The site on the reverse transcriptase domain of the Cestrum yellow leaf curling virus enzymatic polyprotein posed a mixed chemical problem. A leucine-rich helix and its neighbouring loop offered nonpolar surface, but a binder covering it also had to accommodate acidic and basic side chains. All structures and outcomes here were computed, with a prediction rather than an assay deciding each comparison.

Target sequence: VRKGIIEESKSPHSAPAFYVENHNEIKRKKRRMVINYKALNKATIGNAHKLPRIDSILTKVKGSNWFSTLDAKSGYWQLRLHPQSKPLTAFSCPPQKHYQWNVLPFGLKQAPGIYQNFMDKNLEGLENFCLAYIDDILVFTNSSREEHLSKLLVVLERCKEKGLILSKKKAIIARQTIDFLGLTL

Starting minibinder: MSLSEIELGIVKFLIAVLAFDKKGAEAMLEELLRMLKAADMEKYRKYRKKIKKIFKKDFGDFDV

Computed backbone of the complex, before any changes:
Amino acid sequence: VRKGIIEESKSPHSAPAFYVENHNEIKRKKRRMVINYKALNKATIGNAHKLPRIDSILTKVKGSNWFSTLDAKSGYWQLRLHPQSKPLTAFSCPPQKHYQWNVLPFGLKQAPGIYQNFMDKNLEGLENFCLAYIDDILVFTNSSREEHLSKLLVVLERCKEKGLILSKKKAIIARQTIDFLGLTL
Amino acid sequence: MSLSEIELGIVKFLIAVLAFDKKGAEAMLEELLRMLKAADMEKYRKYRKKIKKIFKKDFGDFDV
């Protein structure tokens, strides 16, 4: 089930991992594994300043009359780590299991910036009508509805070409008003 | 049947494919092919092959 996402590690690095209970009033049945990357994060020089600013997003979409949103499913896990990076993510899980990630894990200081660059590269060339914020994708046009759908098709074809996996449930298609990143557009 | 309805159908089909939703992709493919056949037989023949190929790549053969 997790084949290809983590692997056994011989790395000298080891972040501690432990489980926490999820006590929601509706459901309280799952433990979540939490990995403490405090030491790795402390040693890492940050390069996470590549997320778009919200005011830049608002400026870029100003004047648009049609919007669509898409969402990448399990976003970080779609990005495979460089082989040289995998040993740095090693973690220890009771009762003496030692693993490392093959994909981008949660909890790393650099993860949001790394993922944003991945998404920007996947959507390169489509900046006039498409932007990404981590795993959220916004398609925007000042156009007829038909032209908006044509641009959305270009974006979807690019997602297929790059192997992105989307969440069907969160897709919003061709609206004149939409909520994006907590903003009403 | 307008061009924008055909485009919306293709959008919905591709979203289902990208989400690996076989049942959803099947339903959208059936409706899309019906719309194309009713609206434009030349485009139906052109796109039928392409659209079925997209489905087959991830899900196997589509039965009509």

Edits refer to the 64-residue binder, and residues numbered above 64 belong to the target. The starting sequence served as the first working design.

## Round 1

E7Y+V11I+I15D+A19S altered the binder's first helix. E7 had touched target L149, S150 and L153, and A19 had met K168. V11 and I15 had shared a nonpolar patch around L156 and I173.

Carrying these edits, the modelled complex appeared far less stable than the working design's, and they were dropped. No reliable pose emerged. Burying aspartate at position 15 was a plausible cause, though it was not tested alone.

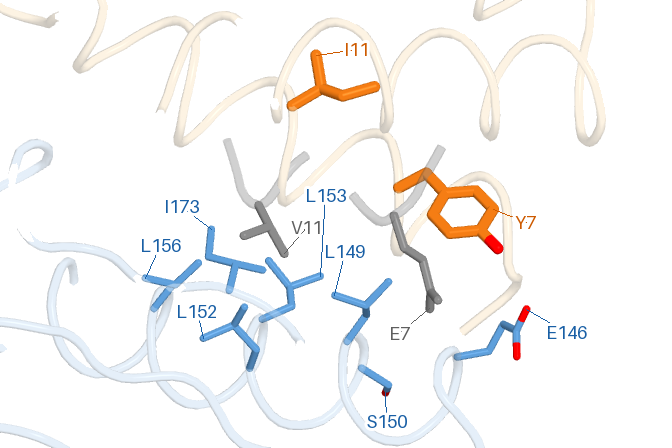
E7Y and V11I near target L149, L153 and I173, with old side chains gray, new ones orange and target residues blue. Only one of the repeated predictions is pictured each time, with dashes for its possible hydrogen bonds; only those that persist from model to model count as bonds in the text.

## Round 2

In I10M+V11A+L18V+D58Y, the first two edits replaced residues resting on target L153. L18 had touched L156, C159 and K160 and formed a backbone hydrogen bond with L166, while D58 had paired with K160.

This sequence was predicted to bind more loosely and was set aside. Its placement was uncertain, but shortening both V11 and L18 may have left nonpolar surface poorly covered.

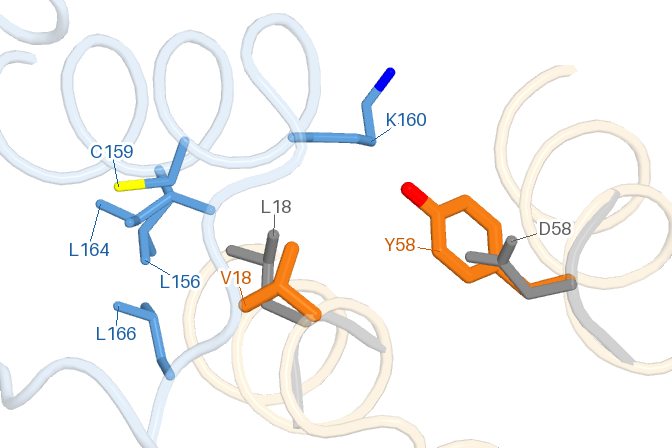
L18V and D58Y near target L156, K160 and L166.

## Round 3

S4E+E7K+D58Y redistributed charge. S4 had rested on target E146, E7 had lain along L149 and L153 with a hydrogen bond to S150, and D58 had formed a salt bridge with K160.

In silico, this looked like an upgrade, and it became the working design. E4 formed a salt bridge with R145, and K7 formed one with E146 while keeping the position's earlier contacts. Y58 lay against K160, whose positive charge was now close to binder K57. Complementing the target's adjacent charges probably helped, although the edits were not separated.

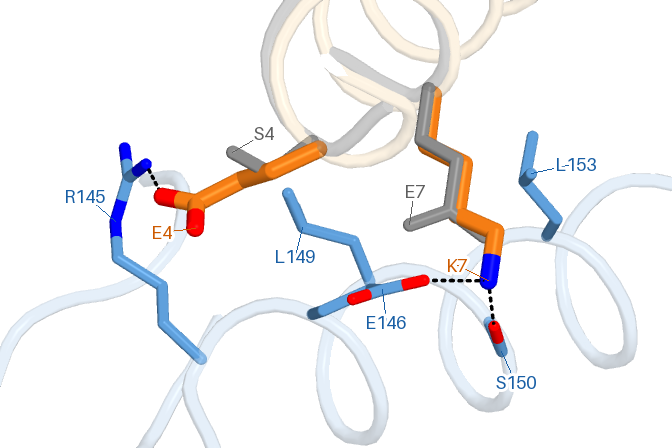
E7K and S4E near target R145, E146 and S150.

## Round 4

L14R+L18F+A19S+K53E replaced two leucines that touched target L156, the alanine beside K168, and a third-helix lysine with no lasting target contact.

Swapped into the working design, the edits severely impaired predicted binding and were discarded. The binder's position was unresolved. Arginine on nonpolar surface or a bulky ring at position 18 could have been responsible.

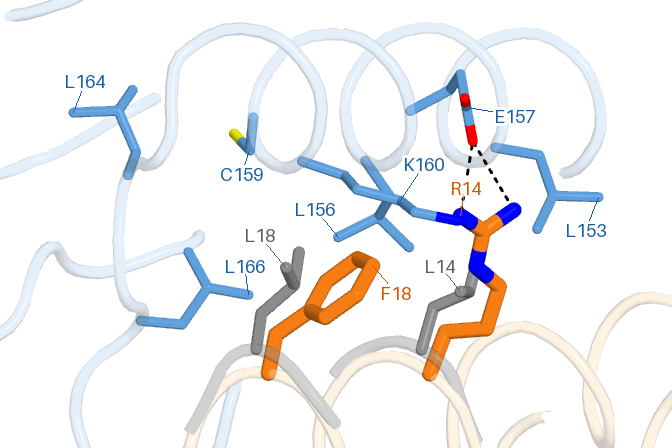
L18F and L14R near target L156, K160 and L166.

## Round 5

V11A+L14M+A19S+K46E trimmed the valine seated among target L152, L153, L156 and I173. L14 had touched L156 and A19 had touched K168, while K46 had no steady partner.

The variant's computed affinity seemed slightly lower, so the working design stood. A11 only grazed the leucines, M14 extended to K160, and S19 hydrogen-bonded to the backbone of L166 and K168. Binder D21 and Y58 lost their packing against the target. The thinner coverage may have outweighed the new bonds.

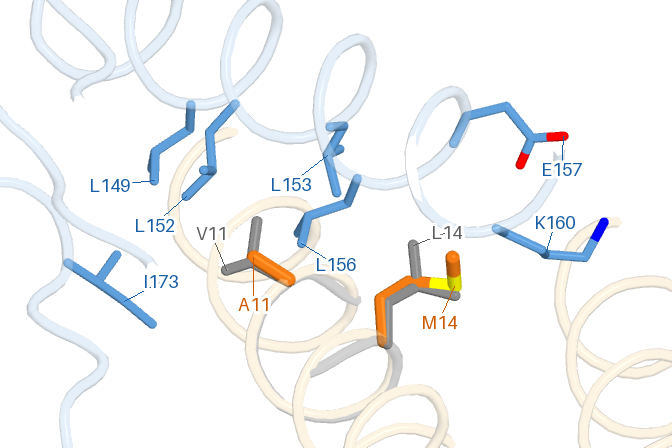
V11A and L14M near target L152, L156 and K160.

## Round 6

I10M+L14M+A19S changed first-helix residues that had met target L153, L156 and K168, respectively.

Predicted affinity stood about level with the working design's, and the edits were not kept. All three contacts persisted, M14 also reached K160, and binder K50 paired with E157. S19 made no hydrogen bond to the target here. Flexible methionines apparently covered the surface about as well as the branched residues had.

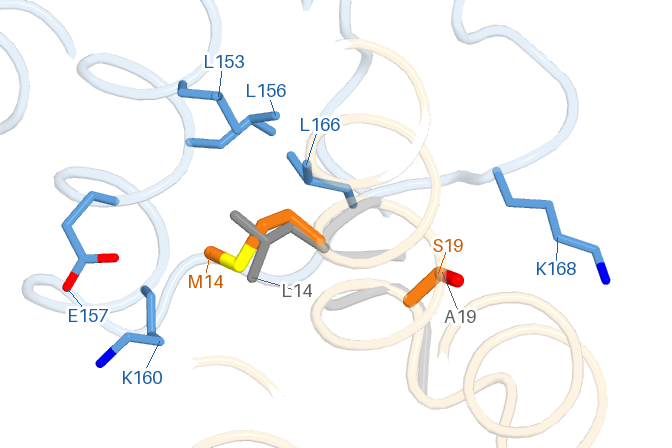
L14M and A19S near target L156, K160 and K168.

## Round 7

K7N replaced the lysine that lay along target E146, L149 and L153, with a salt bridge to E146 and a hydrogen bond to S150.

With this edit, the modelled complex appeared far less stable, so K7 stayed. N7 kept the contacts with L149, S150 and L153 but no longer reached E146. That loss was the likely cause, though charge pairing and packing had disappeared together.

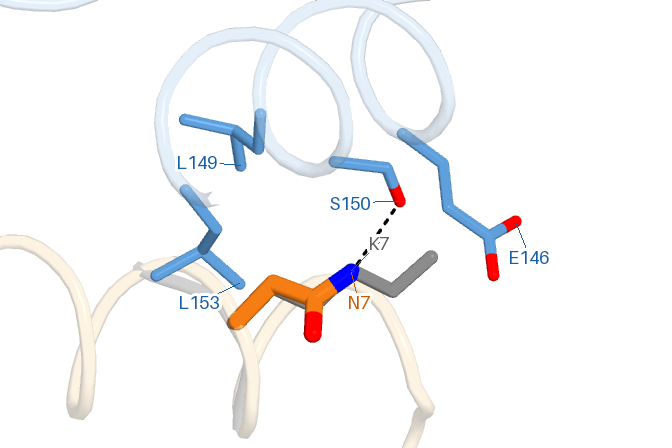
K7N near target E146, L149, S150 and L153.

## Round 8

Before F13Y+F20L+A27F+K57E, binder loop residue F20 had touched target I165, and third-helix K57 had sat near the like-charged K160. F13 and A27 had made no steady target contact.

The new sequence was predicted to bind slightly more tightly and became the working design. L20 retained I165, E57 formed a salt bridge with K160, and binder I54 settled against the same lysine. Turning repulsion into attraction was a reasonable explanation, but no variant isolated it.

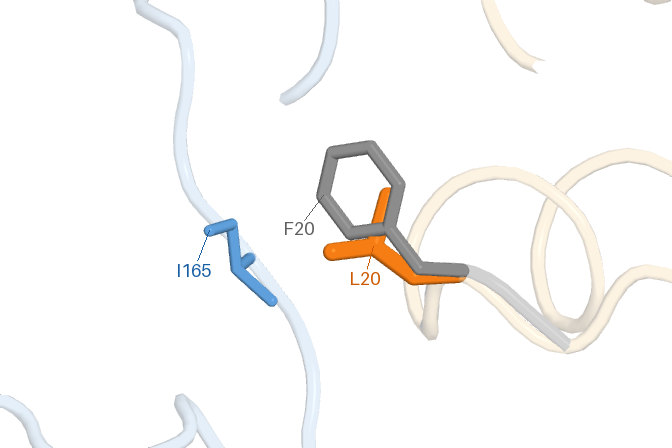
F20L beside target I165.

## Round 9

K7R+I10W+L20E changed the lysine paired with target E146, the isoleucine on L153 and the loop leucine on I165.

Computationally, this looked like a wash and was not adopted. R7 reproduced the lysine's contacts, including the salt bridge, while W10 and E20 kept their predecessors' partners. Arginine presumably offered similar reach and charge, and positions 10 and 20 seemed permissive.

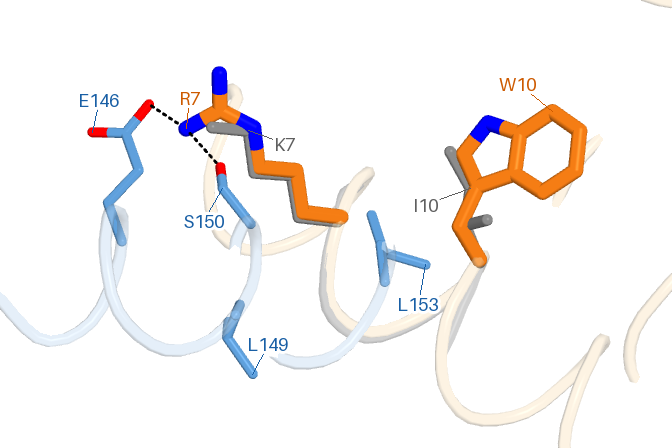
K7R and I10W near target E146, S150 and L153.

## Round 10

L3E+L14M+A19S+F62L altered residues touching target E146, L156 and K168, plus a loop phenylalanine with no regular target partner.

The changes left predicted binding essentially unaltered and were not carried forward. E3 stayed against E146, M14 added K160, and S19 bonded to the backbone of L166 and K168. Placing two glutamates together might have offset a gain elsewhere.

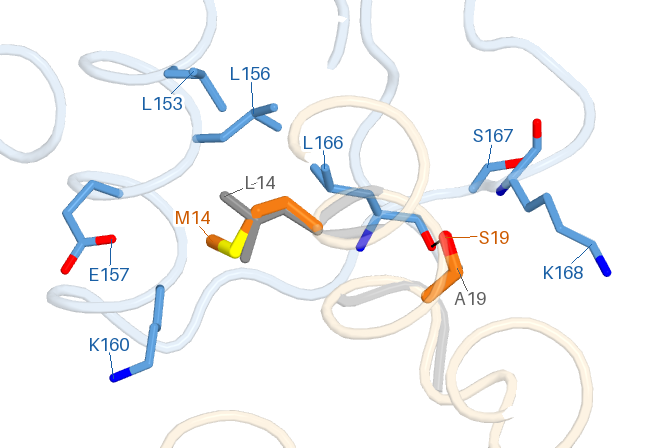
L14M and A19S near target L156, K160, L166 and K168.

## Round 11

L14V+L18Y+L20I replaced three leucines: L14 on target L156, L18 between the target's helix and loop, and L20 on I165.

The variant's expected affinity was far lower than the working design's, and it was rejected. No trustworthy pose remained. Tyrosine may have been too large for the space between L156 and L166, though the shorter V14 could also have contributed.

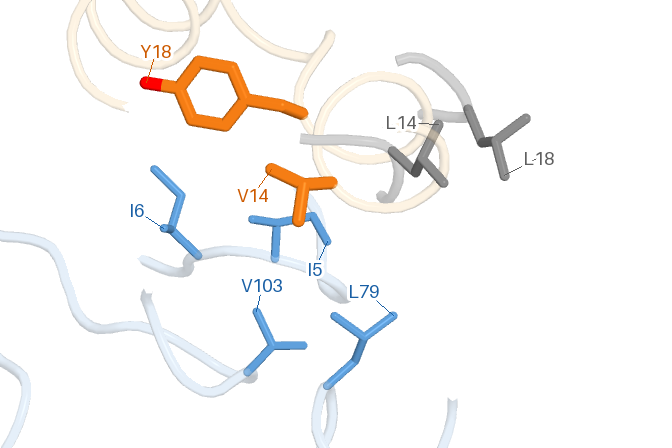
L18Y and L14V, with the old binder overlaid on the new pose, near target I5, I6, L79 and V103.

## Round 12

E4W+K7H+L18F+D21Y placed rings at both ends of the interface. E4 and K7 had paired with target R145 and E146, L18 had spanned L156 and L166, and D21 had brushed K168.

Predicted affinity stood far below that of the working design, which was retained. The pose was too uncertain to interpret, but removing both charge pairs and enlarging residue 18 were plausible costs.

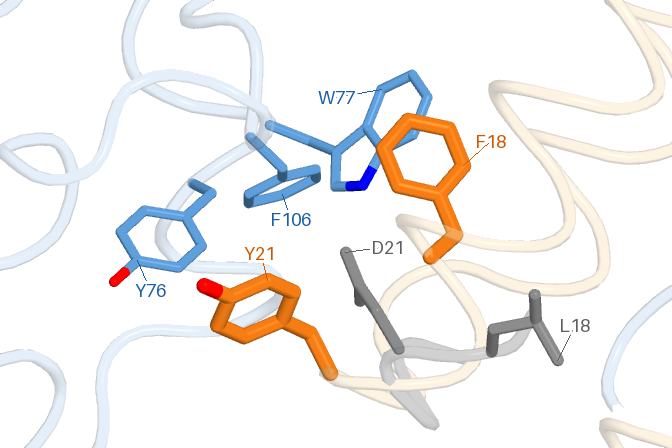
L18F and D21Y, with the old binder overlaid on the new pose, near target Y76, W77 and F106.

## Round 13

I10M+A19S+M28E+K46E changed the residues touching target L153 and K168, along with second- and third-helix positions that had no lasting target contact.

Carrying these edits, the modelled complex appeared slightly more stable, and all were kept. M10 held L153, S19 hydrogen-bonded to the backbone of L166 and K168, and neither glutamate engaged the target. The serine hydroxyl may have helped, but the same bonds had accompanied no net gain in rounds 5 and 10.

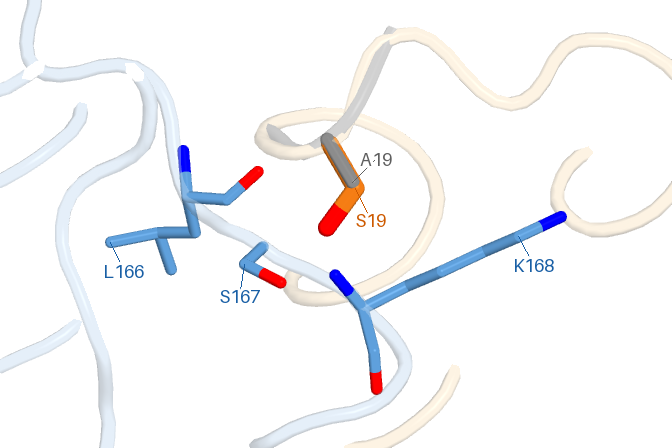
A19S beside target L166, S167 and K168.

## Round 14

L29G removed a second-helix side chain that had no steady contact with the target.

The sequence was predicted to bind more tightly and became the working design. G29 also stayed off the interface, and the only addition was packing between binder K7 and target S150. The contacts did not explain the gain, and glycine usually destabilizes helices.

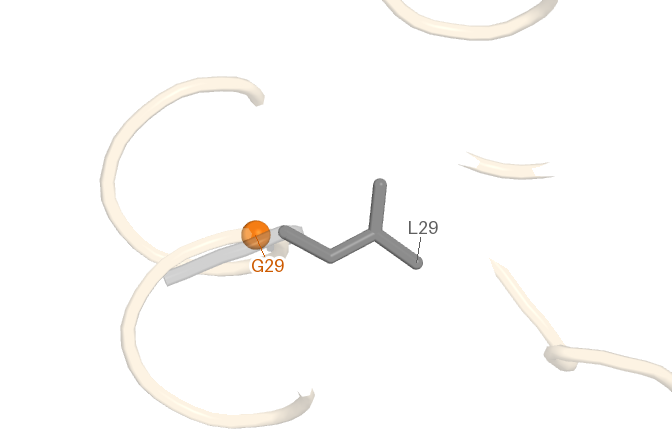
L29G, with no target residue near enough to draw.

## Round 15

V11M+L18W+G24Y+I54E enlarged V11 and L18, both on target L156, and G24, which had skimmed K168. It also put an acid where I54 had leaned on K160.

In silico, this looked like a large downgrade and was dropped. The binder found no dependable placement. Crowding was a likely reason, particularly from tryptophan at position 18, but the edits could not be disentangled.

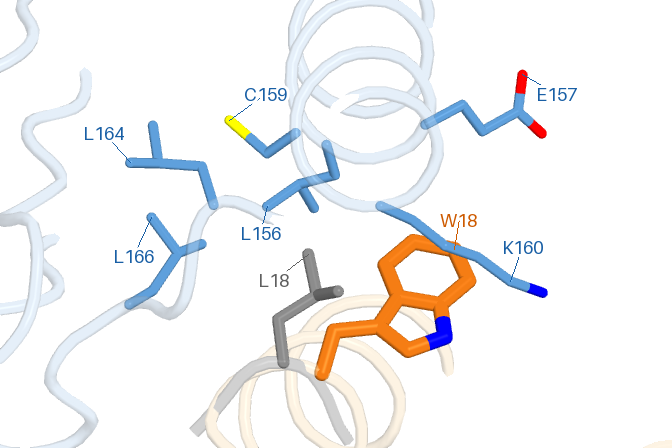
L18W near target L156, C159, K160 and L166.

## Round 16

L3M+K7Y+E30R changed both L3, which touched target E146, and K7, which formed a salt bridge with it. E30, on the second helix, had no steady target partner.

The swap made little difference to predicted binding and was not retained. M3 stayed on E146. Y7 lost the salt bridge and the S150 hydrogen bond but lay against E146, L149 and S150. Compared with K7N, this suggested that reaching E146 mattered more than carrying a charge, although the other edits might have compensated.

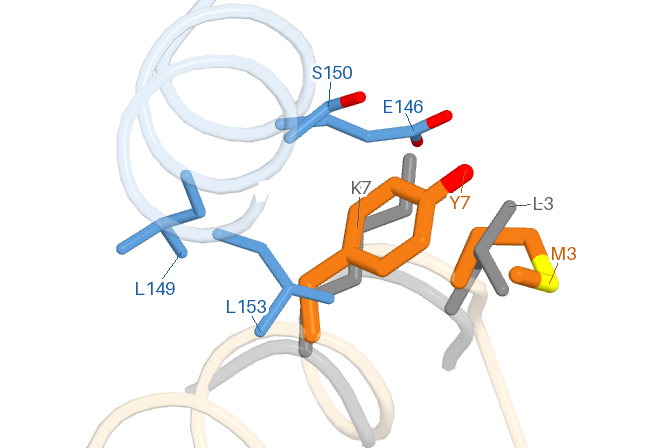
K7Y and L3M near target E146, L149 and S150.

## Round 17

L8D+V11A+F27K replaced the leucine on target L149, the valine in the nonpolar patch, and a second-helix residue without steady target contact.

Computed affinity seemed about the same, and the working design stayed. D8 traded L149 for a salt bridge with R145, while A11 made only glancing contacts. The new charge pair may have balanced the lost packing.

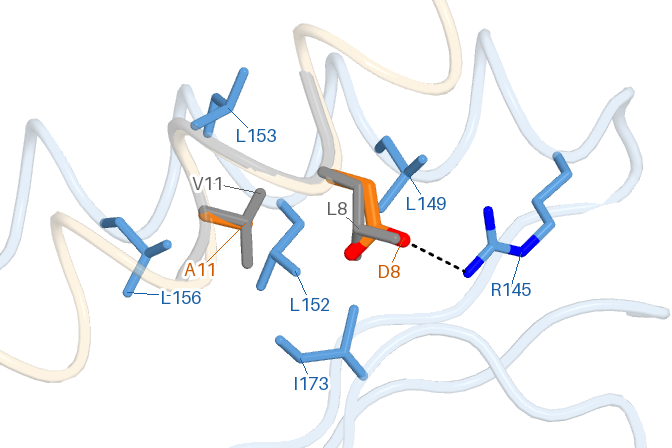
V11A and L8D near target R145, L149, L152 and I173.

## The resulting design

The best design came from round 14 and was predicted to bind far better than the start. It carried S4E+E7K+I10M+F13Y+A19S+F20L+A27F+M28E+L29G+K46E+K57E+D58Y.

Final sequence: MSLEEIKLGMVKYLIAVLSLDKKGAEFEGEELLRMLKAADMEKYREYRKKIKKIFKEYFGDFDV

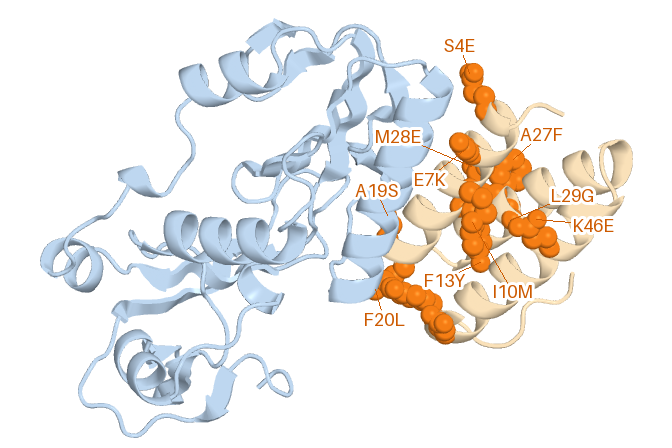
The final complex, with the target pale blue, the binder pale orange and side chains that differ from the start as orange spheres.

The predictions favored an aliphatic face on the binder's first helix, with V11, L14, I15 and L18 surrounding target L156. At one end, they favored an acid at position 4 beside R145 and a side chain at position 7 long enough to reach E146, whether lysine, arginine or tyrosine. At the other, the preferred design placed serine 19 against the target loop's backbone and met K160 with I54, E57 and Y58. Positions 3, 10 and 20 accepted alternatives, position 14 accepted methionine, and alanine at 11 was tolerated in one combination.

The predictions argued against short asparagine at position 7 and, less directly, against charge at 14 or 15. They also favored keeping leucine at 18: every variant with valine or an aromatic residue there fared worse, though each carried other edits too.